Engineer: The target is the terminase small subunit from Rhizobium sp., possibly just one domain of it.

Its sequence is: MPRNKFGDERPDEDEVRSTRLQVLVTESEAAAIDNWGAGNKLKSKAEMVRQLFKIGLEAADKADTLEEQKLHLLNLKRRAAREITGVNARLRTTQTEEERTQILRRGLELMGDILMELILATADISTTATRIVAPAISRRSNPEVETALYAAGWTTAQGLDEASEQDMRERLRALQTLADRQSDLGEDDK

The starting design, an 85-residue minibinder, is: MFFFLGRFLSPRERREAIRKIEKEIEALERLLIRYAASGDVSKKRLKRIAFSIAGSYYLKAELKGNEKYFKKGEIIEEAAEEVFG

The predicted pose of the binder on its target:
Amino acid sequence: MPRNKFGDERPDEDEVRSTRLQVLVTESEAAAIDNWGAGNKLKSKAEMVRQLFKIGLEAADKADTLEEQKLHLLNLKRRAAREITGVNARLRTTQTEEERTQILRRGLELMGDILMELILATADISTTATRIVAPAISRRSNPEVETALYAAGWTTAQGLDEASEQDMRERLRALQTLADRQSDLGEDDK
Amino acid sequence: MFFFLGRFLSPRERREAIRKIEKEIEALERLLIRYAASGDVSKKRLKRIAFSIAGSYYLKAELKGNEKYFKKGEIIEEAAEEVFG
Repeated sequence: MPRNKFGDERPDEDEVRSTRLQVLVTESEAAAIDNWGAGNKLKSKAEMVRQLFKIGLEAADKADTLEEQKLHLLNLKRRAAREITGVNARLRTTQTEEERTQILRRGLELMGDILMELILATADISTTATRIVAPAISRRSNPEVETALYAAGWTTAQGLDEASEQDMRERLRALQTLADRQSDLGEDDK
Repeated sequence: MFFFLGRFLSPRERREAIRKIEKEIEALERLLIRYAASGDVSKKRLKRIAFSIAGSYYLKAELKGNEKYFKKGEIIEEAAEEVFG
């Protein structure tokens, strides 16, 4: 199954729903779907299931990558803990100032290397986790919102990297205005 | 006192590090937009995401040796404080 049809992060506003899937679920599974959907303001069971499919397919697609990234981070934690403990132990037993200086110099070099690797591992996990979480957090599977962002001239492709100072402020204000408008709609429904 | 992080990376490693940071910035910017559009995310959470983007710009400035990215991070933090309060 091509990922771009069910887990595609790119907007594709013209896709047509033409395939029916049928599956038997238990009463407890049906209740869990209904409870989740209600908490996410979804109107129909079909919408609830489609969102769960999107979330599940995205997570499944990235599962091996995320596991590898997690294990890498845990290994960096182990290395950092071992090196910190080793440096402290050596400092407790050294007898000379010269030995102390060498222990500290080597310790700083090792910690610097580990810190850089931790920073990059954090960026990798942040990227992967964000891509999984973004569909799960959006409580509005709603092309109207994406259309409103495009009409306001905001695109994620350009981001803030190329924006001037004034443009950055204006783009952030536009996002806040959109968020305030969406909150008012939800408040009115209550 | 730490060594300057860029001194410990080969040119290839530095380019890879830059790509990872830029990929994170893009992902976080998309998240910021999605959270804002949902209407269900507090201003506090929106601000934290914007601050994370600024942090990644500080790292990009260090990795590229270019102060303009540090200034972008500062502007993003200031704008996020003003807007998301």

Where does it sit?

Analyst: On a mostly helical surface running from about target Glu109 to Gln182, with nonpolar residues such as Met116, Leu120 and Leu172 among polar and charged ones. The binder approaches mainly with its first and third helices. All structures and binding outcomes here are computer predictions, not measurements.

Engineer: Each mutant edits the parent sequence, meaning the best binder so far. I claim Lys23Gln, in the first helix, binds better than the starting design. Agree or disagree?

Analyst: Disagree; predicted binding is about equal. Lys23 lies against target Thr127 and near the like-charged Arg131, while glutamine only grazes both. Relief from repulsion may offset the lost contact. The parent sequence stays.

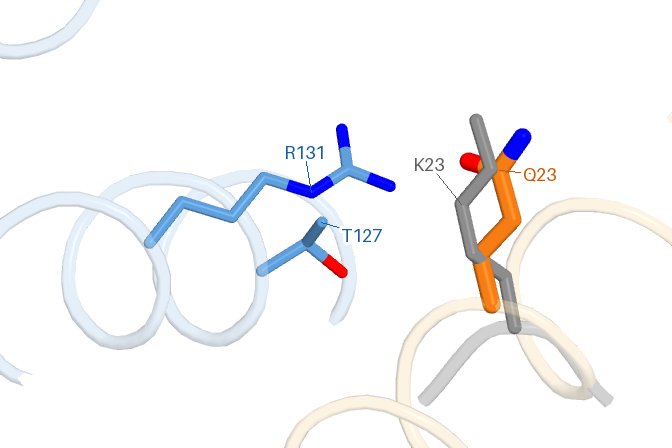
Lys23Gln beside target Thr127 and Arg131, with the old side chain gray, the new one orange and target residues blue. Here and below, any dashes link polar atoms that lie close in one sampled model; the discussion ignores those that don't recur across predictions.

Engineer: Tell me whether Ile33Pro, in the same helix, leaves binding better or worse.

Analyst: Better, by prediction. Proline keeps isoleucine's nonpolar contacts with target Leu149 and Trp154. Elsewhere, binder Tyr57, Lys72 and Phe84 gain contact with target Leu160, Met168 and Leu175, respectively. Proline usually disrupts a helix, but here it may adjust the backbone so that other side chains settle closer. Pro33 joins the parent sequence.

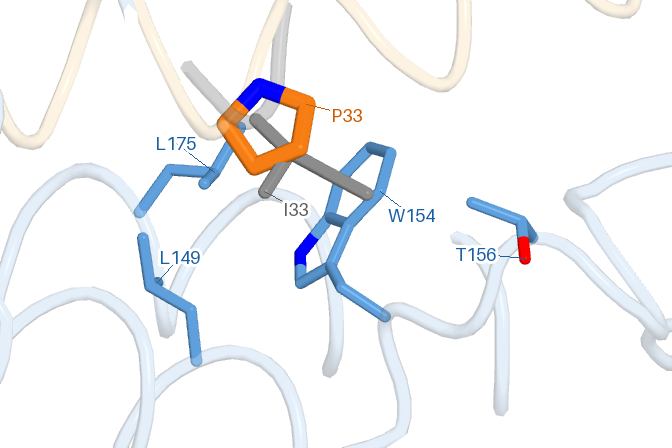
Ile33Pro with target Leu149, Trp154, Thr156 and Leu175.

Engineer: Does Ala79Leu, in the third helix, weaken or strengthen the association?

Analyst: It is predicted to strengthen it. In the parent sequence, alanine reaches only target Leu172, whereas leucine also meets Arg169 and Arg173. It probably fills space along their nonpolar stems, outweighing losses elsewhere, including hydrogen bonds from binder Arg34 to target Ser138 and from binder Lys72 to the backbone of target Asp161. Leu79 is carried forward.

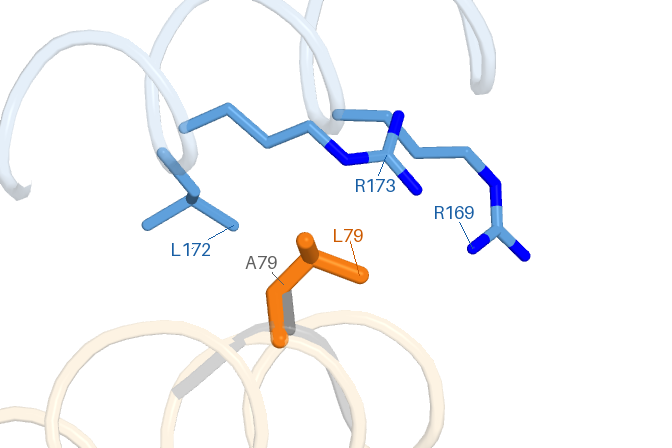
Ala79Leu with target Arg169, Leu172 and Arg173.

Engineer: Rank Lys43Arg, in the second helix, against the parent sequence. Which binds more strongly?

Analyst: Neither; the predictions look equivalent. Both side chains form a salt bridge with target Asp180, though arginine sits less snugly against it. Either positive group seems to serve, and Lys43 stays.

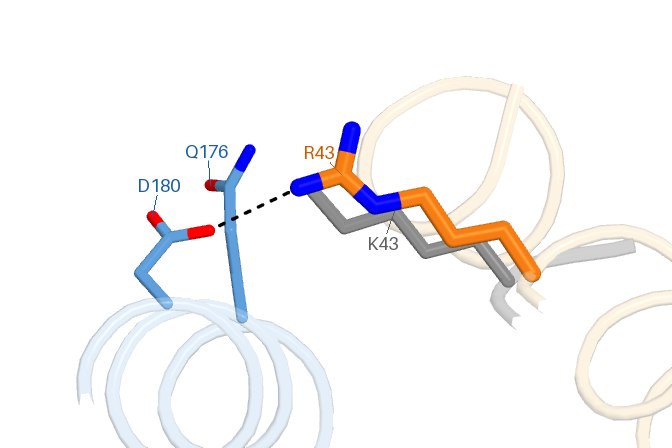
Lys43Arg with target Gln176 and Asp180.

Engineer: Do Leu63His, in the second helix, and Phe84Val, in the third, together hurt binding?

Analyst: Yes, they hurt predicted binding. Position 63 only brushes target Met116 with either residue. Phe84 rests against target Leu175, while the shorter valine finds no lasting partner, and binder Glu82 and Val83 lose hold of target Arg173. That end of the helix may loosen, but the polar histidine could also be responsible. Neither edit is kept.

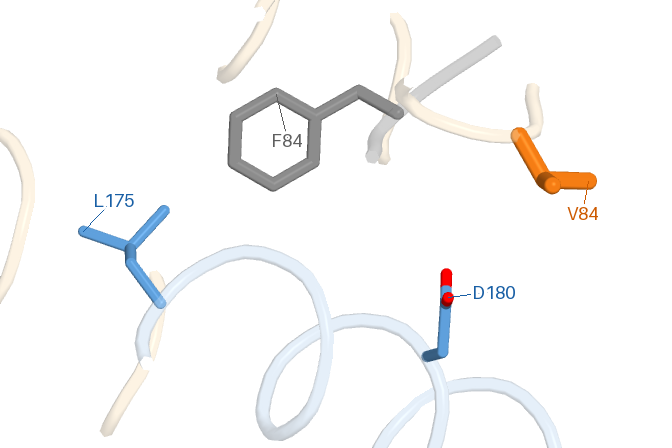
Phe84Val with target Leu175 and Asp180.

Engineer: Is the Glu24Gln mutant a stronger or weaker binder than the parent sequence?

Analyst: Neither; it is modelled as about on par. From the first helix, both residues touch target Ala123 and hydrogen-bond to Ser126. Polar reach appears to matter more here than charge. Glu24 stays.

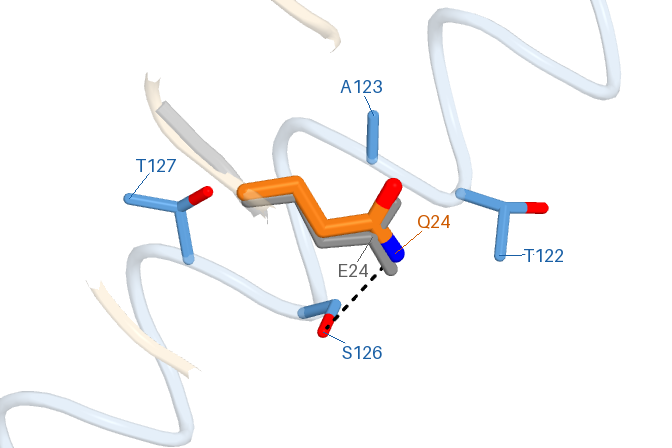
Glu24Gln with target Thr122, Ala123, Ser126 and Thr127.

Engineer: Suppose I claim that Arg34Ala with Glu78Arg beats the parent sequence. Do you agree?

Analyst: I agree, it is predicted to bind better. In the first helix, Arg34 only skims target Ile137 and Leu149, while the small alanine nestles against Ile137. In the third, Glu78 pairs with target Arg169; Arg78 pairs with Glu165 instead, despite the like charge of Arg169 nearby. Binder Lys72 regains its hydrogen bond to target Asp161, and binder Lys43 shifts from target Asp180 to Gln176. Closer nonpolar fit or the new pairing could explain the gain, so neither edit gets sole credit. Both are carried forward.

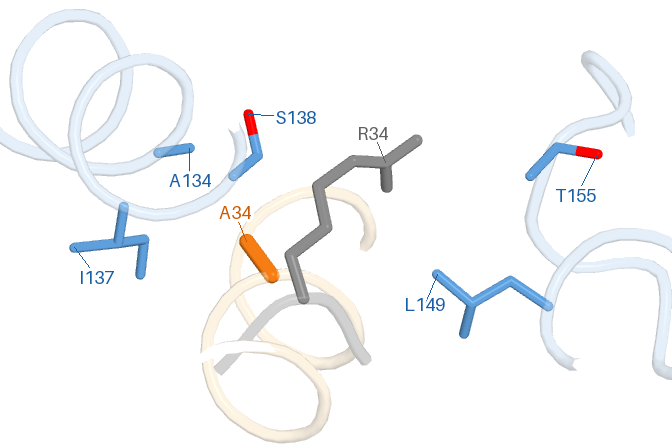
Arg34Ala with target Ala134, Ile137, Ser138, Leu149 and Thr155.

Engineer: Does Ala34Tyr then leave binding better or worse?

Analyst: Far worse, in the prediction. Tyrosine gives up alanine's contact with target Ile137 and lies against Ser138. New contacts nearby, including a salt bridge from binder Asp40 to target Arg140, don't compensate. The ring is probably too bulky for a close fit here, so Ala34 stays.

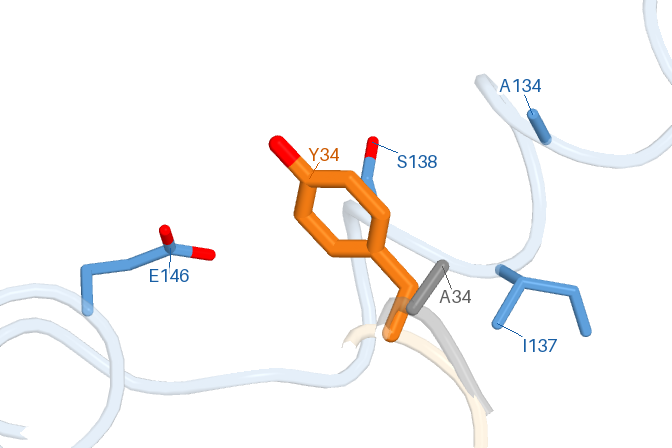
Ala34Tyr with target Ala134, Ile137, Ser138 and Glu146.

Engineer: Would Leu28Ile, also in the first helix, strengthen or weaken the association?

Analyst: It weakens the computed association. Both residues make only glancing contact with target Ser126 and Thr130, and binder Ala37 even gains contacts, so the interface doesn't explain the drop. Isoleucine branches near the backbone and may suit this helix less well. Leu28 stays.

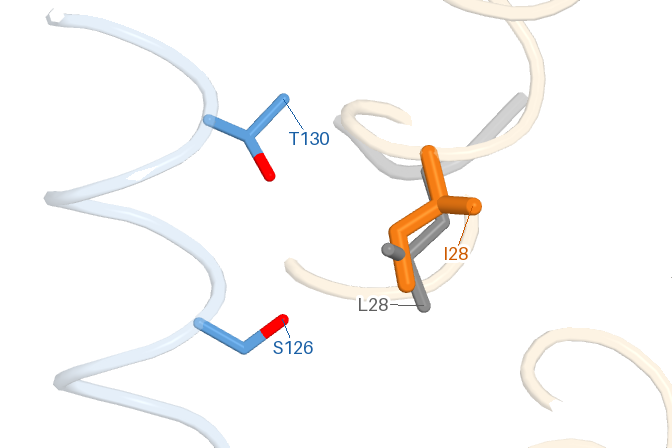
Leu28Ile with target Ser126 and Thr130.

Engineer: Which binds more strongly, the parent sequence or a mutant with Phe8Leu and Lys43Arg?

Analyst: They look equivalent in the predictions. Position 8, on a binder strand, has no persistent target contact either way. Arg43 keeps lysine's contact with target Gln176 and adds a salt bridge to Asp180, without evident benefit. Neither edit is kept.

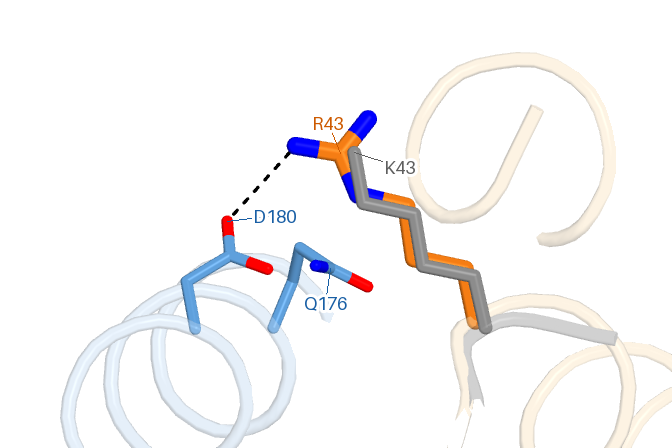
Lys43Arg beside target Gln176 and Asp180.

Engineer: Does Lys43Arg alone hurt binding in this parent sequence?

Analyst: No, predicted binding is essentially unchanged. Arginine touches target Gln176 just as lysine does, this time without the bridge to Asp180, which suggests that pairing is easily made and broken. Lys43 stays.

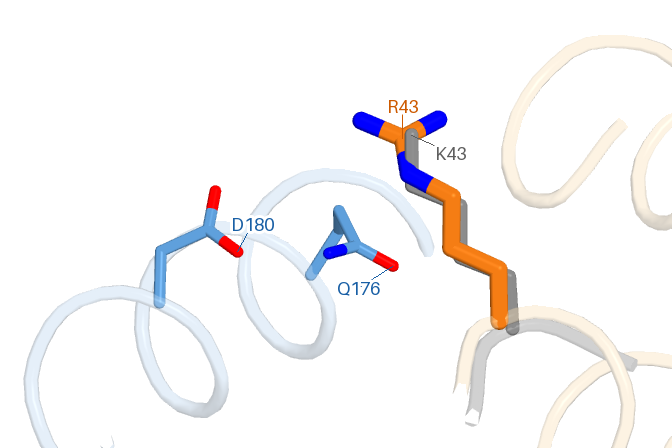
Lys43Arg near target Gln176 and Asp180.

Engineer: Is Leu59Ile, in the second helix, stronger or weaker?

Analyst: Neither; it is expected to be about on par. Both side chains meet target Ile119, which seems to accept either nonpolar shape. Binder Phe4 and Leu5 pick up contacts with target Gly112 and Leu115, to no clear effect. Leu59 stays.

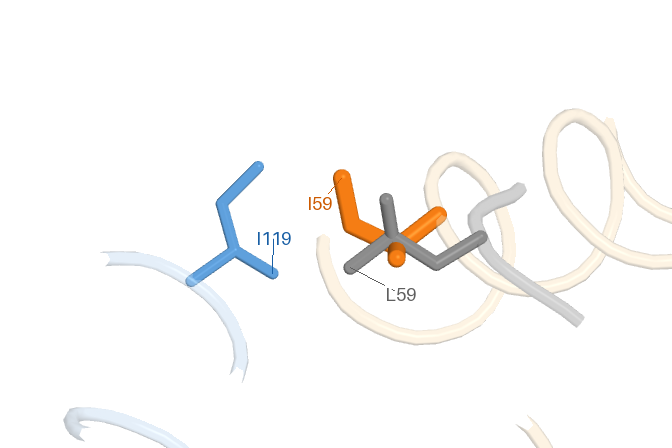
Leu59Ile with target Ile119.

Engineer: My claim is that Leu31Arg, in the first helix, improves on the parent sequence. Agree or disagree?

Analyst: Disagree; it is predicted to bind far worse. Leucine spans target Thr130 and Ala134, while arginine keeps only Thr130. This patch, with target Val133 and Ile137 nearby, is largely nonpolar, and burying a charge there without a partner is probably costly. Leu31 stays.

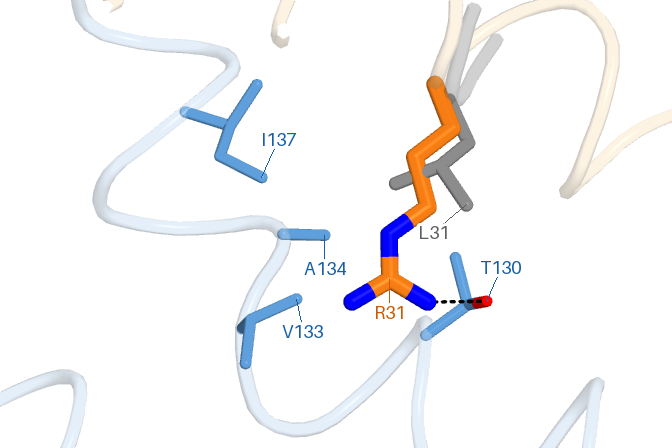
Leu31Arg with target Thr130, Val133, Ala134 and Ile137.

Engineer: Tell me whether Lys23Arg with Lys43Arg leaves binding better or worse.

Analyst: Neither; modelled binding looks about equal. Arg23 remains a positive charge close to target Arg131. Arg43 keeps the contact with target Gln176 and adds the bridge to Asp180. Both edits preserve charge, and neither is kept.

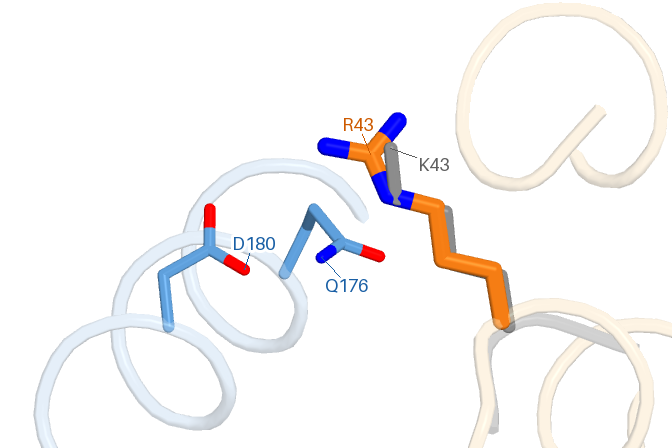
Lys43Arg alongside target Gln176 and Asp180.

Engineer: Does Lys23Arg with Ala27Ser, a helical turn away, weaken or strengthen the association?

Analyst: It does neither, by prediction. Here Arg23 lies against target Thr127 and avoids the close approach to Arg131 that lysine makes. Serine touches target Thr130 as alanine does, so either small side chain seems to fit. The parent sequence stays.

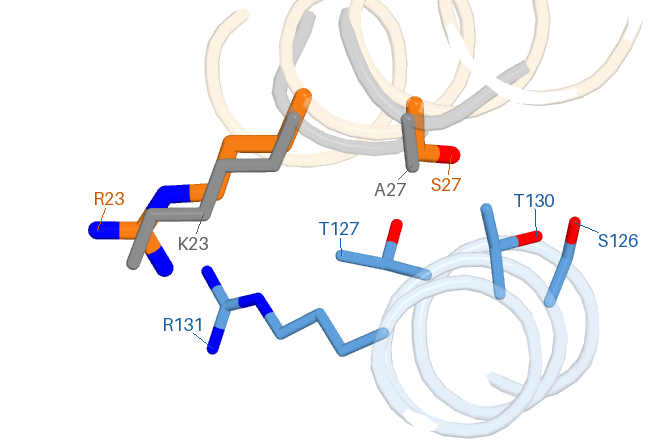
Ala27Ser and Lys23Arg with target Ser126, Thr127, Thr130 and Arg131.

Engineer: How does Gly6Ala with Ala27Ser rank against the parent sequence?

Analyst: The parent sequence is predicted to bind more strongly. Gly6, in a binder loop, has a faint contact with target Glu109 that alanine loses. Ser27 keeps the contact with target Thr130 and adds a hydrogen bond to it. Since serine is tolerated in the previous mutant, the loop may need glycine's backbone freedom, though Gly6Ala isn't tested alone. Both edits are dropped.

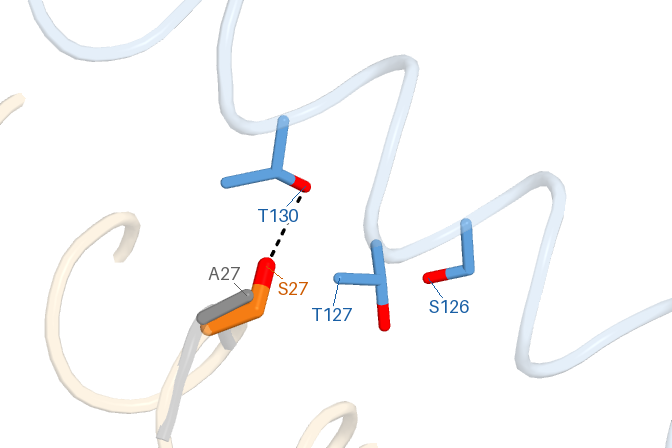
Ala27Ser with target Ser126, Thr127 and Thr130.

Engineer: Does Ala80Val, in the third helix, hurt binding?

Analyst: Yes, predicted binding suffers. Valine gets no better purchase on target Leu172 than alanine, which hardly reaches it. Binder Lys43 even regains its salt bridge to target Asp180, so the contacts don't account for the loss. Valine's branching may strain the helix. Ala80 stays.

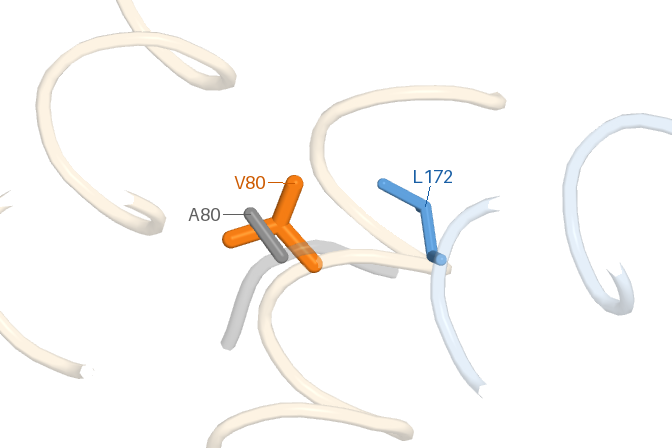
Ala80Val with target Leu172.

Engineer: Is a mutant with Ala27Ser and Ile75Leu stronger or weaker than the parent sequence?

Analyst: Neither; it is computed to be about on par. Ser27 adds contact with target Thr127 and a hydrogen bond to Thr130, which may simply replace one to water. In the third helix, Leu75 meets target Glu165 and Met168 as isoleucine does. Neither edit is kept.

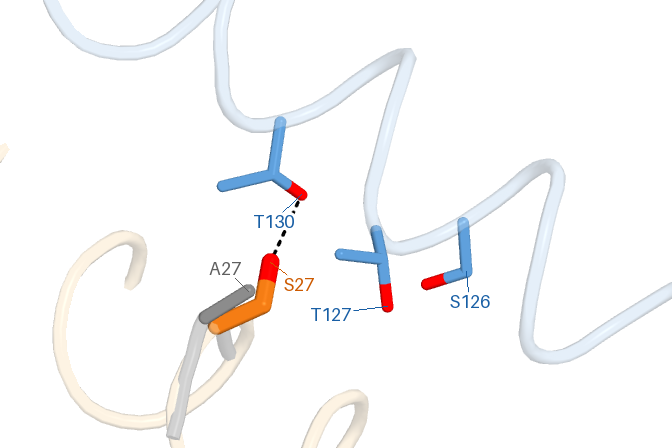
Ala27Ser beside target Ser126, Thr127 and Thr130.

Engineer: Which design is best overall?

Analyst: The one carrying Ile33Pro, Arg34Ala, Glu78Arg and Ala79Leu. It is predicted to bind far better than the starting design, with a confidently modelled interface.

Its sequence is: MFFFLGRFLSPRERREAIRKIEKEIEALERLLPAYAASGDVSKKRLKRIAFSIAGSYYLKAELKGNEKYFKKGEIIERLAEEVFG

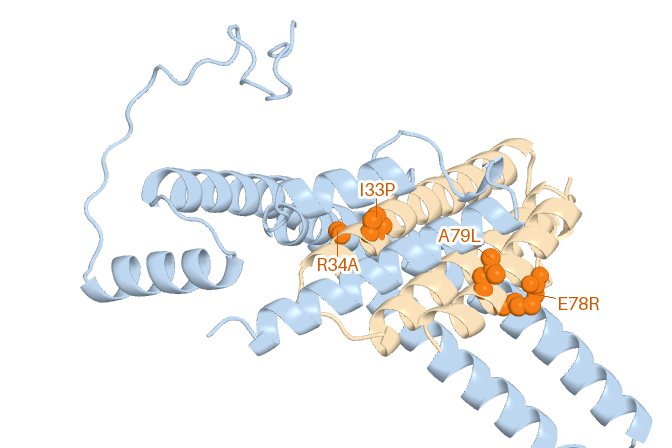
The whole final complex, with the target pale blue, the binder pale orange and side chains that differ from the start as orange spheres.

Engineer: So what does this target want from a binder?

Analyst: The predictions favor close nonpolar fit from two helices. In the binder's first, they favor Leu31 against target Thr130 and Ala134, Pro33 against Trp154, and a small residue at 34 against Ile137. In the third, they favor leucine over alanine at 79, near target Met168 and Arg169. Binder Val83 and Phe84 continue that surface over target Leu172 and Gln176, though Phe84 is only changed in a paired edit.

Around these, the final model has salt bridges from binder Lys20, Lys60, Arg78 and Glu82 to target Asp124, Asp161, Glu165 and Arg169, respectively, with their individual worth untested. The predictions tolerate conservative swaps at binder positions 23, 24, 27, 43, 59 and 75, and an extra hydrogen bond or salt bridge there brings no clear gain.

They disfavor a positive charge at binder position 31, a bulky ring at 34, and branching near the backbone at 28 or 80. Less certainly, they favor leaving Gly6, Leu63 and Phe84 as they are.